Client: The target is a NirD/YgiW/YdeI family stress tolerance protein from Rahnella, possibly a single domain of it: MVKKSALLIMLFPMFALANHSHTREVTVAQAKTLRDDARVMLTGKIISYAGDDDRYWFQDSTGKIRIDVDDDDDDDERRLIGKTVHIIGDVDKDDGRVEIDVDHVVVGN

The starting nanobody, numbered sequentially rather than by an antibody scheme, is: QVQLQESGGGLVQPGGSLRLSCAASGTPGLGVLVGWYRQAPGKERELVASILNNGSTNYAESVEGRFTISRDNVKNTLYLQMNSLKPEDTAMYYCRDLQRDSWGQGTQVTVSS

Structure prediction before any mutation:
Amino acid sequence: MVKKSALLIMLFPMFALANHSHTREVTVAQAKTLRDDARVMLTGKIISYAGDDDRYWFQDSTGKIRIDVDDDDDDDERRLIGKTVHIIGDVDKDDGRVEIDVDHVVVGN
Amino acid sequence: QVQLQESGGGLVQPGGSLRLSCAASGTPGLGVLVGWYRQAPGKERELVASILNNGSTNYAESVEGRFTISRDNVKNTLYLQMNSLKPEDTAMYYCRDLQRDSWGQGTQVTVSS
């Protein structure tokens, strides 16, 4: 009886890199280069509504990115338009699109 | 306008600890988002840690698990507890109020090997 070739054993231990994402202060252009789920802080202006609930265009000197302001109890999202803000959230890469899932918005002076 | 004054820097041996303080004076005190930055010689200023007025914290990877940011909203004071210090932590440390776009003058931390 001819036995099939033995399975090549490559024992790579699955190192679960349990490192939590650290927060980086970045520009819009830099944010677009980061990995999915990277934790970021950006400073810029909310310039317009982006057509979906809780979505806006966010701009700094390096470009424009769509942001999703999720689960915030602020009822009047239009009060943010035109304001300079600090946003904290996660990069969301899906289907070749990059946006920021924002969980904190701080209006600047 | 808020004014920020850091203190607590100094010379420490590797493995040692320091506690930095940043006192905010003026009205209306510490903003919603405040943090610590550092600048080593020849390097750009980088975010070390930040804290929101609700206590939510964020840390740079290089300091996570060793440094603890905290704030006292009654005293309008921001803190950085730095443990297990390494020579690469040597830098000028700055307090920043991001909401008010204000910086302190800095306090030097030197970790001598």

Where does it sit?

Consultant: On a patch of target strands carrying Met41, Thr43, His86, Ile88, His104, Val106 and Val107, bordered by loop residues His20 to Thr23, Glu25, Gly108 and Asn109. All structures and binding changes here come from a computational model, not from measurement.

The binder's Val32, Leu33, Leu47, Leu52 and Leu98 lie against the strands. Its Tyr37 hydrogen-bonds to the target's Glu25, and its Arg96 forms a salt bridge with that same residue. The binder's Asn58 and Tyr59 hold the target's Thr23, while its Gln99 reaches Asn109.

Client: What does the first step, L52W in CDR2, do?

Consultant: It gives a predicted loss. The binder's Leu52 rests on the target's His104, and with tryptophan there the complex cannot be placed reliably. The larger ring may be hard to accommodate in this setting, but there are no new contacts to inspect.

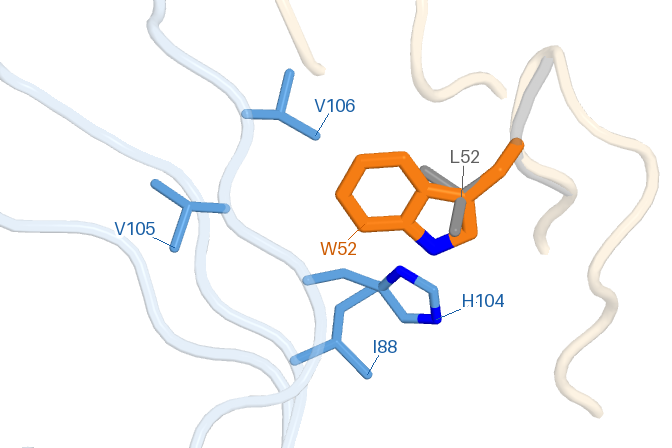
L52W overlaid on the earlier pose near the target's Ile88, His104 and Val106, with the old side chain gray, the new one orange and target residues blue. Here and below, any dashes link polar atoms that lie close in one sampled model; only those that persist from model to model count as bonds in the text.

Client: What about P28T in CDR1, together with Q99R and R100N in CDR3?

Consultant: Predicted binding is essentially unchanged, so the starting design stays. Binder position 28 has no lasting contact either way, and position 100 only grazes the target's Asn109. Arg99 gives up glutamine's packing on Val106 but keeps the main-chain hydrogen bond to Asn109 and adds further bonding there.

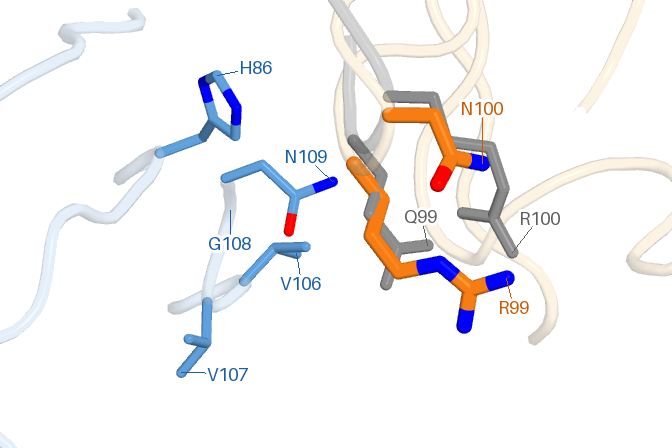
Q99R and R100N beside the target's His86 and Val106 to Asn109.

Client: And P28T alone?

Consultant: Again there is no real predicted change. Neither proline nor threonine engages the target consistently, which probably explains the indifference.

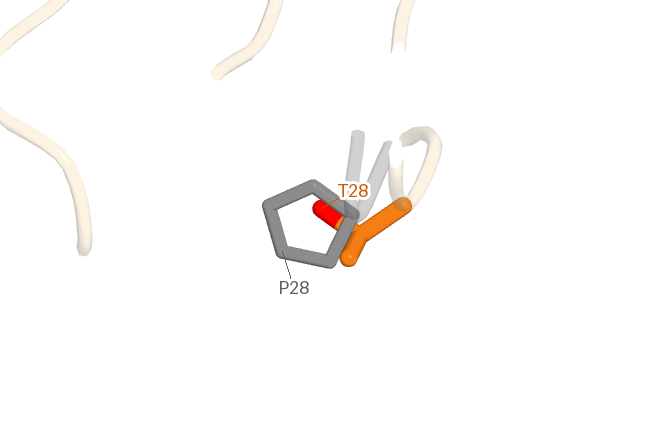
P28T, with no target residue near enough to draw.

Client: Next is Q99E, which turns an amide into an acid.

Consultant: It comes out about level in predicted binding and is not kept. The binder's Gln99 touches the target's Val106 and pairs backbones with Asn109. The glutamate variant has no dependable pose, so I cannot say whether those contacts survive.

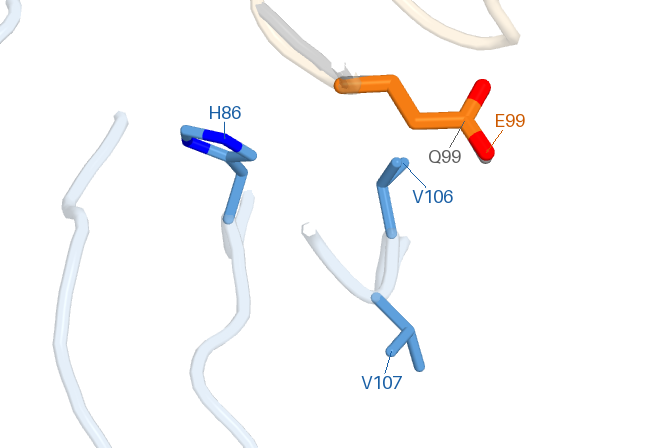
Q99E overlaid on the earlier pose near the target's His86, Val106 and Val107.

Client: How does Y59N in CDR2 fare?

Consultant: The prediction hardly moves, and the starting design remains the running best. Both tyrosine and asparagine hydrogen-bond to the target's Thr23 backbone to backbone, an interaction that needs no aromatic ring.

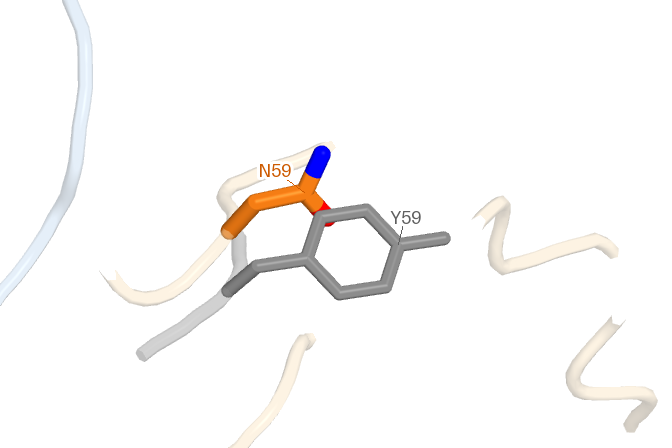
Y59N, with no target residue drawn nearby.

Client: What happens with L33I in CDR1?

Consultant: That is a predicted loss. The binder's Leu33 nestles against the target's Ile88 and Val106, whereas the isoleucine version has no trustworthy pose. Isoleucine is just as greasy but branches nearer the backbone, so shape may matter here.

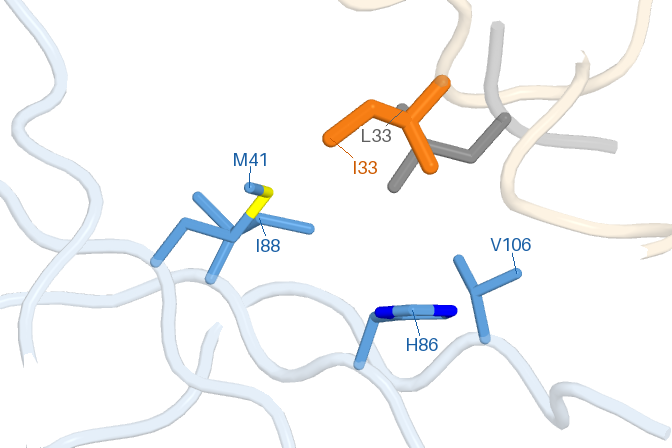
L33I among the target's Met41, His86, Ile88 and Val106.

Client: And S50Y in CDR2?

Consultant: It brings a large predicted gain and becomes the running best. The binder's Ser50 has no steady partner, while tyrosine packs against the target's Thr23 and Ile88 and hydrogen-bonds to Thr23. A ring with a polar tip seems suited to this boundary between greasy strand and polar loop.

Nearby, the binder's Asn58 trades its bond to the target's Arg39 for bonds to the Ser21 and Thr23 backbone, and Tyr59 lets go of Thr23.

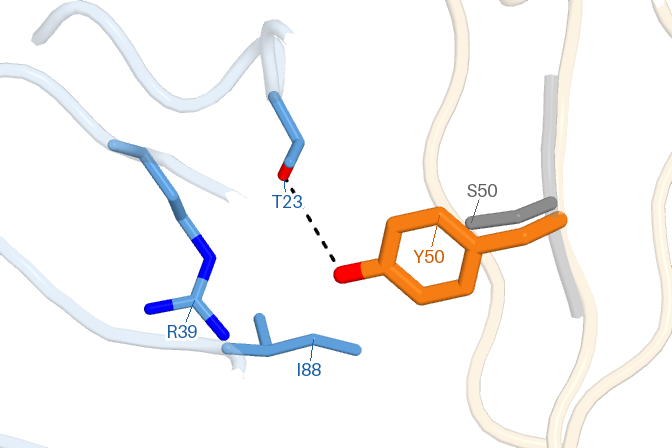
S50Y with the target's Thr23, Arg39 and Ile88.

Client: With Tyr50 in place, what does L52W do?

Consultant: The predicted loss is large. Leucine still sits on the target's His104, and tryptophan again leaves the pose uncertain. Tyr50 alone is not enough to make it favorable.

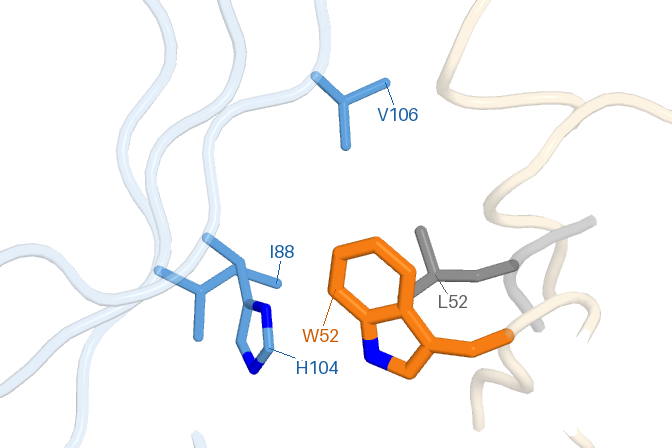
L52W near the target's Ile88, His104 and Val106.

Client: What about Y50V?

Consultant: A predicted gain makes this the new running best. Valine gives up tyrosine's contacts with the target's Thr23 and Ile88 and packs on Met41 instead. The binder's Leu33 now reaches His86, and its Leu47 moves from Thr23 to Glu25 and Met41, while Asn58 loses its bonds to the loop backbone. A compact hydrophobic residue may let its neighbors settle closer to the strands.

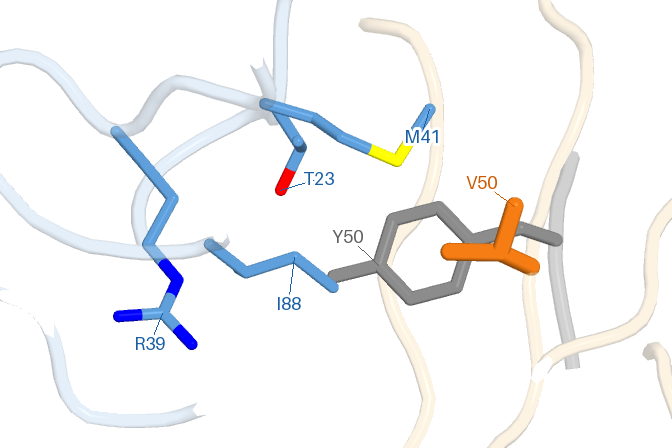
Y50V with the target's Thr23, Arg39, Met41 and Ile88.

Client: Then comes L98F in CDR3.

Consultant: It causes a large predicted loss. Like leucine, phenylalanine packs on the target's Met41 and His86 and keeps a main-chain hydrogen bond to His86. Elsewhere, though, the binder's Leu33 comes off His86, Val50 off Met41 and Gln99 off Val106. In this background the bigger ring may hold its neighbors away from the surface.

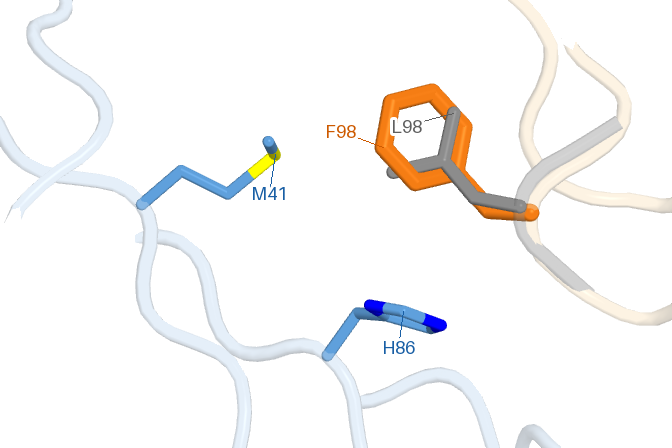
L98F against the target's Met41 and His86.

Client: And L52W on the Val50 design?

Consultant: Here too the predicted loss is large. Leucine's contact with the target's His104 gives way to an unresolved pose, so a smaller residue at binder position 50 does not rescue the mutation.

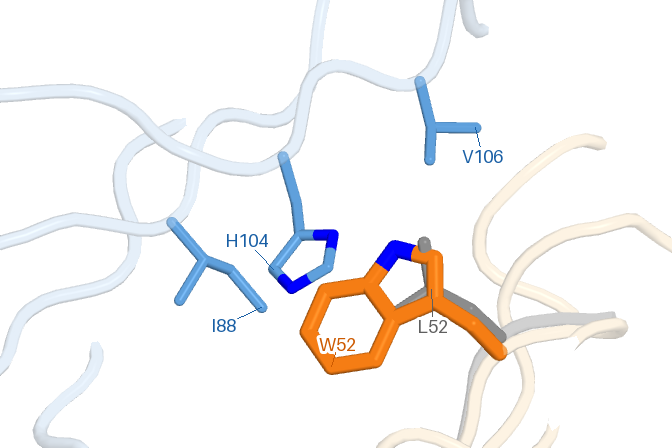
L52W beside the target's Ile88, His104 and Val106.

Client: What if V50Y, L98F and Q99T come together?

Consultant: The combination is a predicted loss. The binder's Tyr50 bonds to the target's Thr23 and covers Thr23, Met41 and Ile88, and Phe98 keeps leucine's partners. The binder's Asn58 and Tyr59 also pick up bonds to the Ser21 to Thr23 loop.

However, Thr99 retains only the backbone link to Asn109, and both it and the binder's Val32 leave Val106. Leu33 also loses His86, and Leu47 loses Glu25. Thinner coverage of the strands may be the cost, though no single mutation can be blamed.

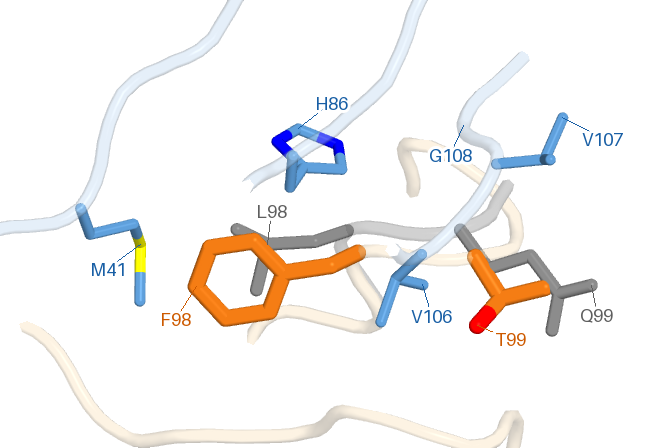
L98F and Q99T near the target's Met41, His86 and Val106 to Gly108.

Client: How about L52Q?

Consultant: It yields a predicted loss, leaving the Val50 design as the running best. Glutamine packs on the target's His104 just as leucine does, so the contacts do not explain the drop. A polar amide may simply be less comfortable partly buried.

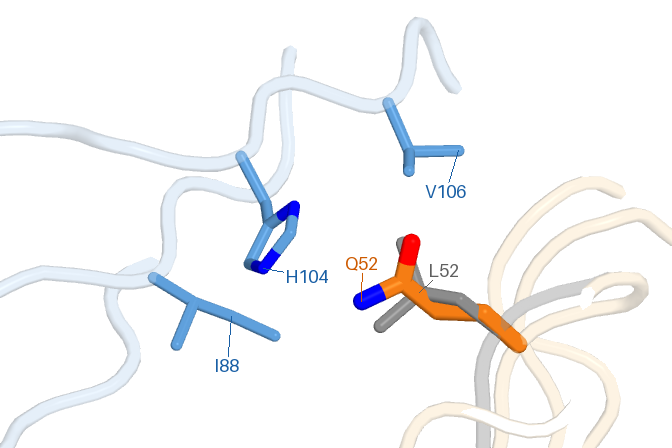
L52Q by the target's Ile88, His104 and Val106.

Client: And V50Y, L52W and L98F in one step?

Consultant: Together they give a predicted gain, and all three carry forward. The binder's Trp52 now has a defined position, extending beyond the target's His104 onto Val106. Tyr50 bonds to Thr23 and spreads from Met41 to Thr23 and Ile88, while Phe98 stays on Met41 and His86. The binder's Asn58 swaps Arg39 for the Ser21 and Thr23 backbone, and Leu33 and Leu47 release His86 and Glu25, respectively.

Each mutation runs against an earlier single-site result, so the rings appear to depend on one another. Perhaps they fit only as a set, with tryptophan supplying the Val106 coverage that the previous combination gives up.

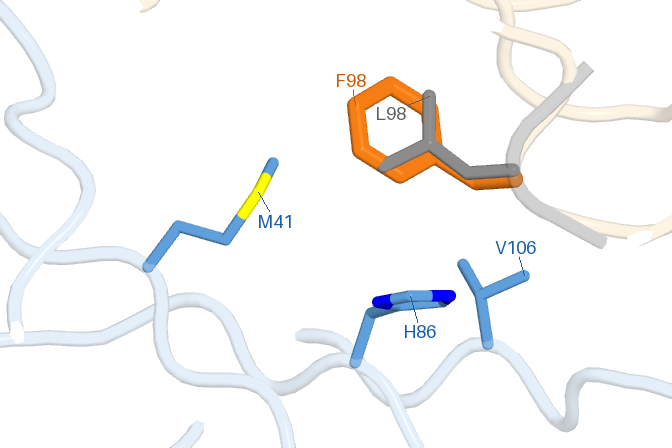
L98F with the target's Met41, His86 and Val106.

Client: What does D101Y in CDR3 do to that design?

Consultant: The result is a predicted loss. The binder's Asp101 only brushes the target's Gly108 and Asn109. Tyrosine packs on those, on Thr84 and on His86, and hydrogen-bonds to the Thr84 backbone. The contacts do not account for the outcome, a reminder that touching more is not necessarily better.

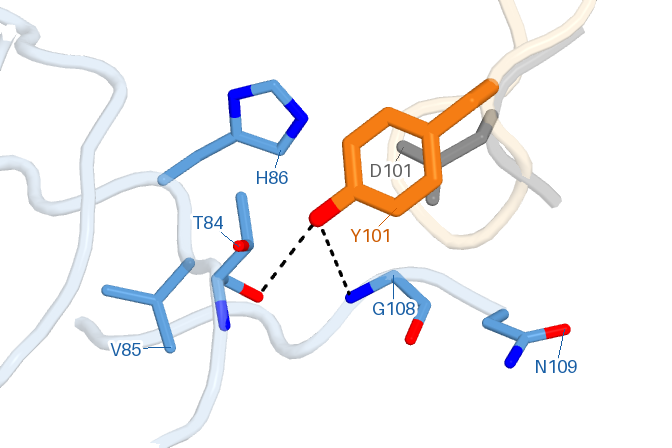
D101Y among the target's Thr84, His86, Gly108 and Asn109.

Client: What about W52L with R96Y and Q99S?

Consultant: A large predicted loss follows, with no reliable pose. The binder gives up the tryptophan spanning the target's His104 and Val106, and Tyr96 lacks the positive charge for arginine's salt bridge to Glu25. Ser99 could in principle keep the backbone bond to Asn109. The first two are plausible causes, but this step cannot separate the three.

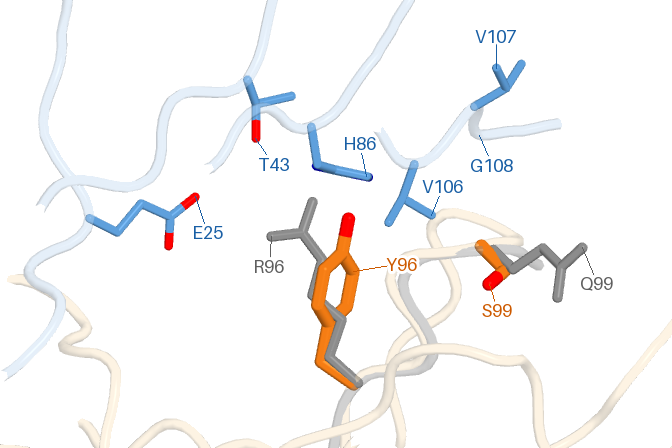
Q99S and R96Y overlaid on the earlier pose near the target's Glu25, Thr43, His86 and Val106.

Client: And Y50S by itself?

Consultant: Predicted binding suffers a large loss, and the pose becomes uncertain. Serine is presumably too short to replace tyrosine's bond to the target's Thr23 or its packing across Thr23, Met41 and Ile88. This isolates Tyr50 as important within the aromatic set.

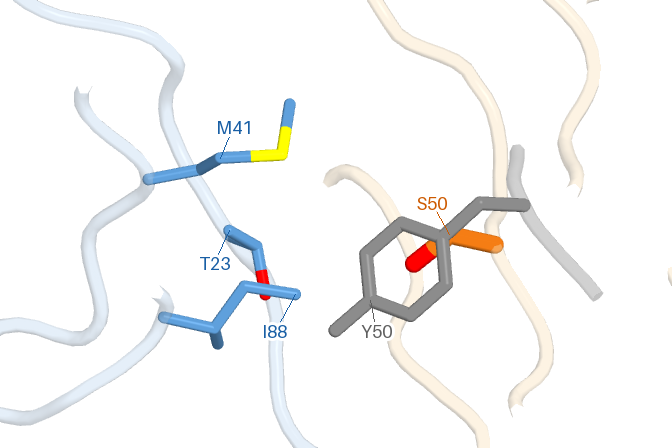
Y50S near the target's Thr23, Met41 and Ile88.

Client: What do Q99T, R100N and D101S do together?

Consultant: They produce a large predicted loss. The binder's Thr99 no longer pairs backbones with the target's Asn109 and just skims Val106 and Val107. Position 100 stays out of steady contact, while Ser101 turns aspartate's glancing touch into a hydrogen bond to the Asn109 backbone. CDR3 may have shifted unfavorably, but the mutations cannot be judged individually.

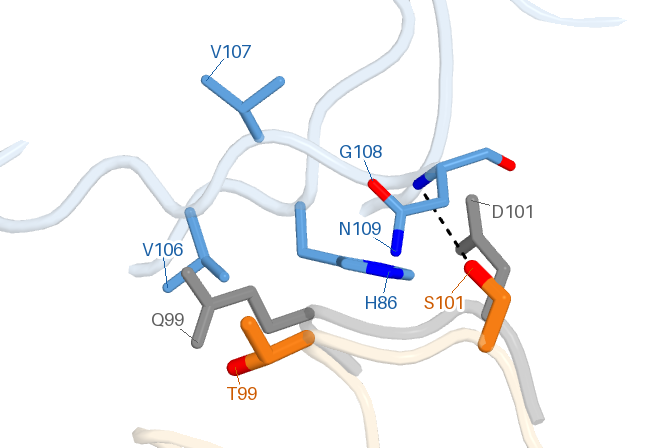
Q99T and D101S beside the target's His86 and Val106 to Asn109.

Client: Which design is best overall?

Consultant: The one carrying S50Y, L52W and L98F relative to the start. It shows a large predicted gain and a confidently modelled interface, though real binding is unknown. Its sequence is: QVQLQESGGGLVQPGGSLRLSCAASGTPGLGVLVGWYRQAPGKERELVAYIWNNGSTNYAESVEGRFTISRDNVKNTLYLQMNSLKPEDTAMYYCRDFQRDSWGQGTQVTVSS

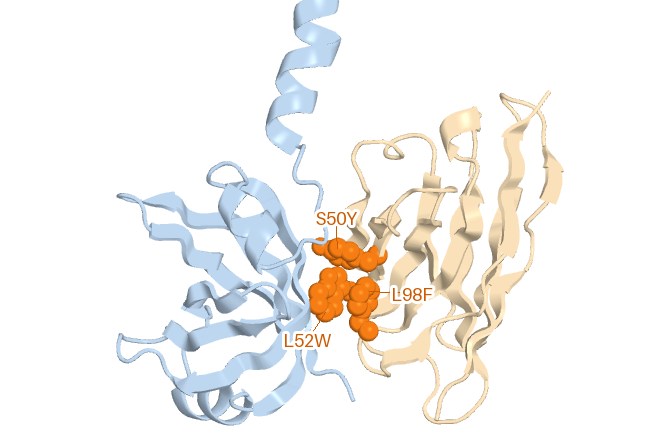
The final complex, with the target pale blue, the binder pale orange and the side chains changed from the start as orange spheres.

Client: So what does this target want from a binder?

Consultant: The predictions favor hydrophobic coverage of its strands, edged by polar contacts. The binder's Tyr50 spans the target's Thr23, Met41 and Ile88, Trp52 covers His104 and Val106, and Phe98 lies on Met41 and His86. Leu33 and Leu47 complete the packing.

Around that core, the favored design holds the target's Glu25 with a positive Arg96 and a hydrogen-bonding Tyr37. Its Asn58, Glu64 and the Tyr59 backbone bond to the Ser21 to Thr23 loop, and the Gln99 backbone pairs with Asn109. These are consistent with the best prediction, but mostly untested singly.

The predictions discourage serine at binder position 50, isoleucine at 33, glutamine at 52 and tyrosine at 101. They also discourage adding Trp52 or Phe98 piecemeal, since both are favored only together and alongside Tyr50.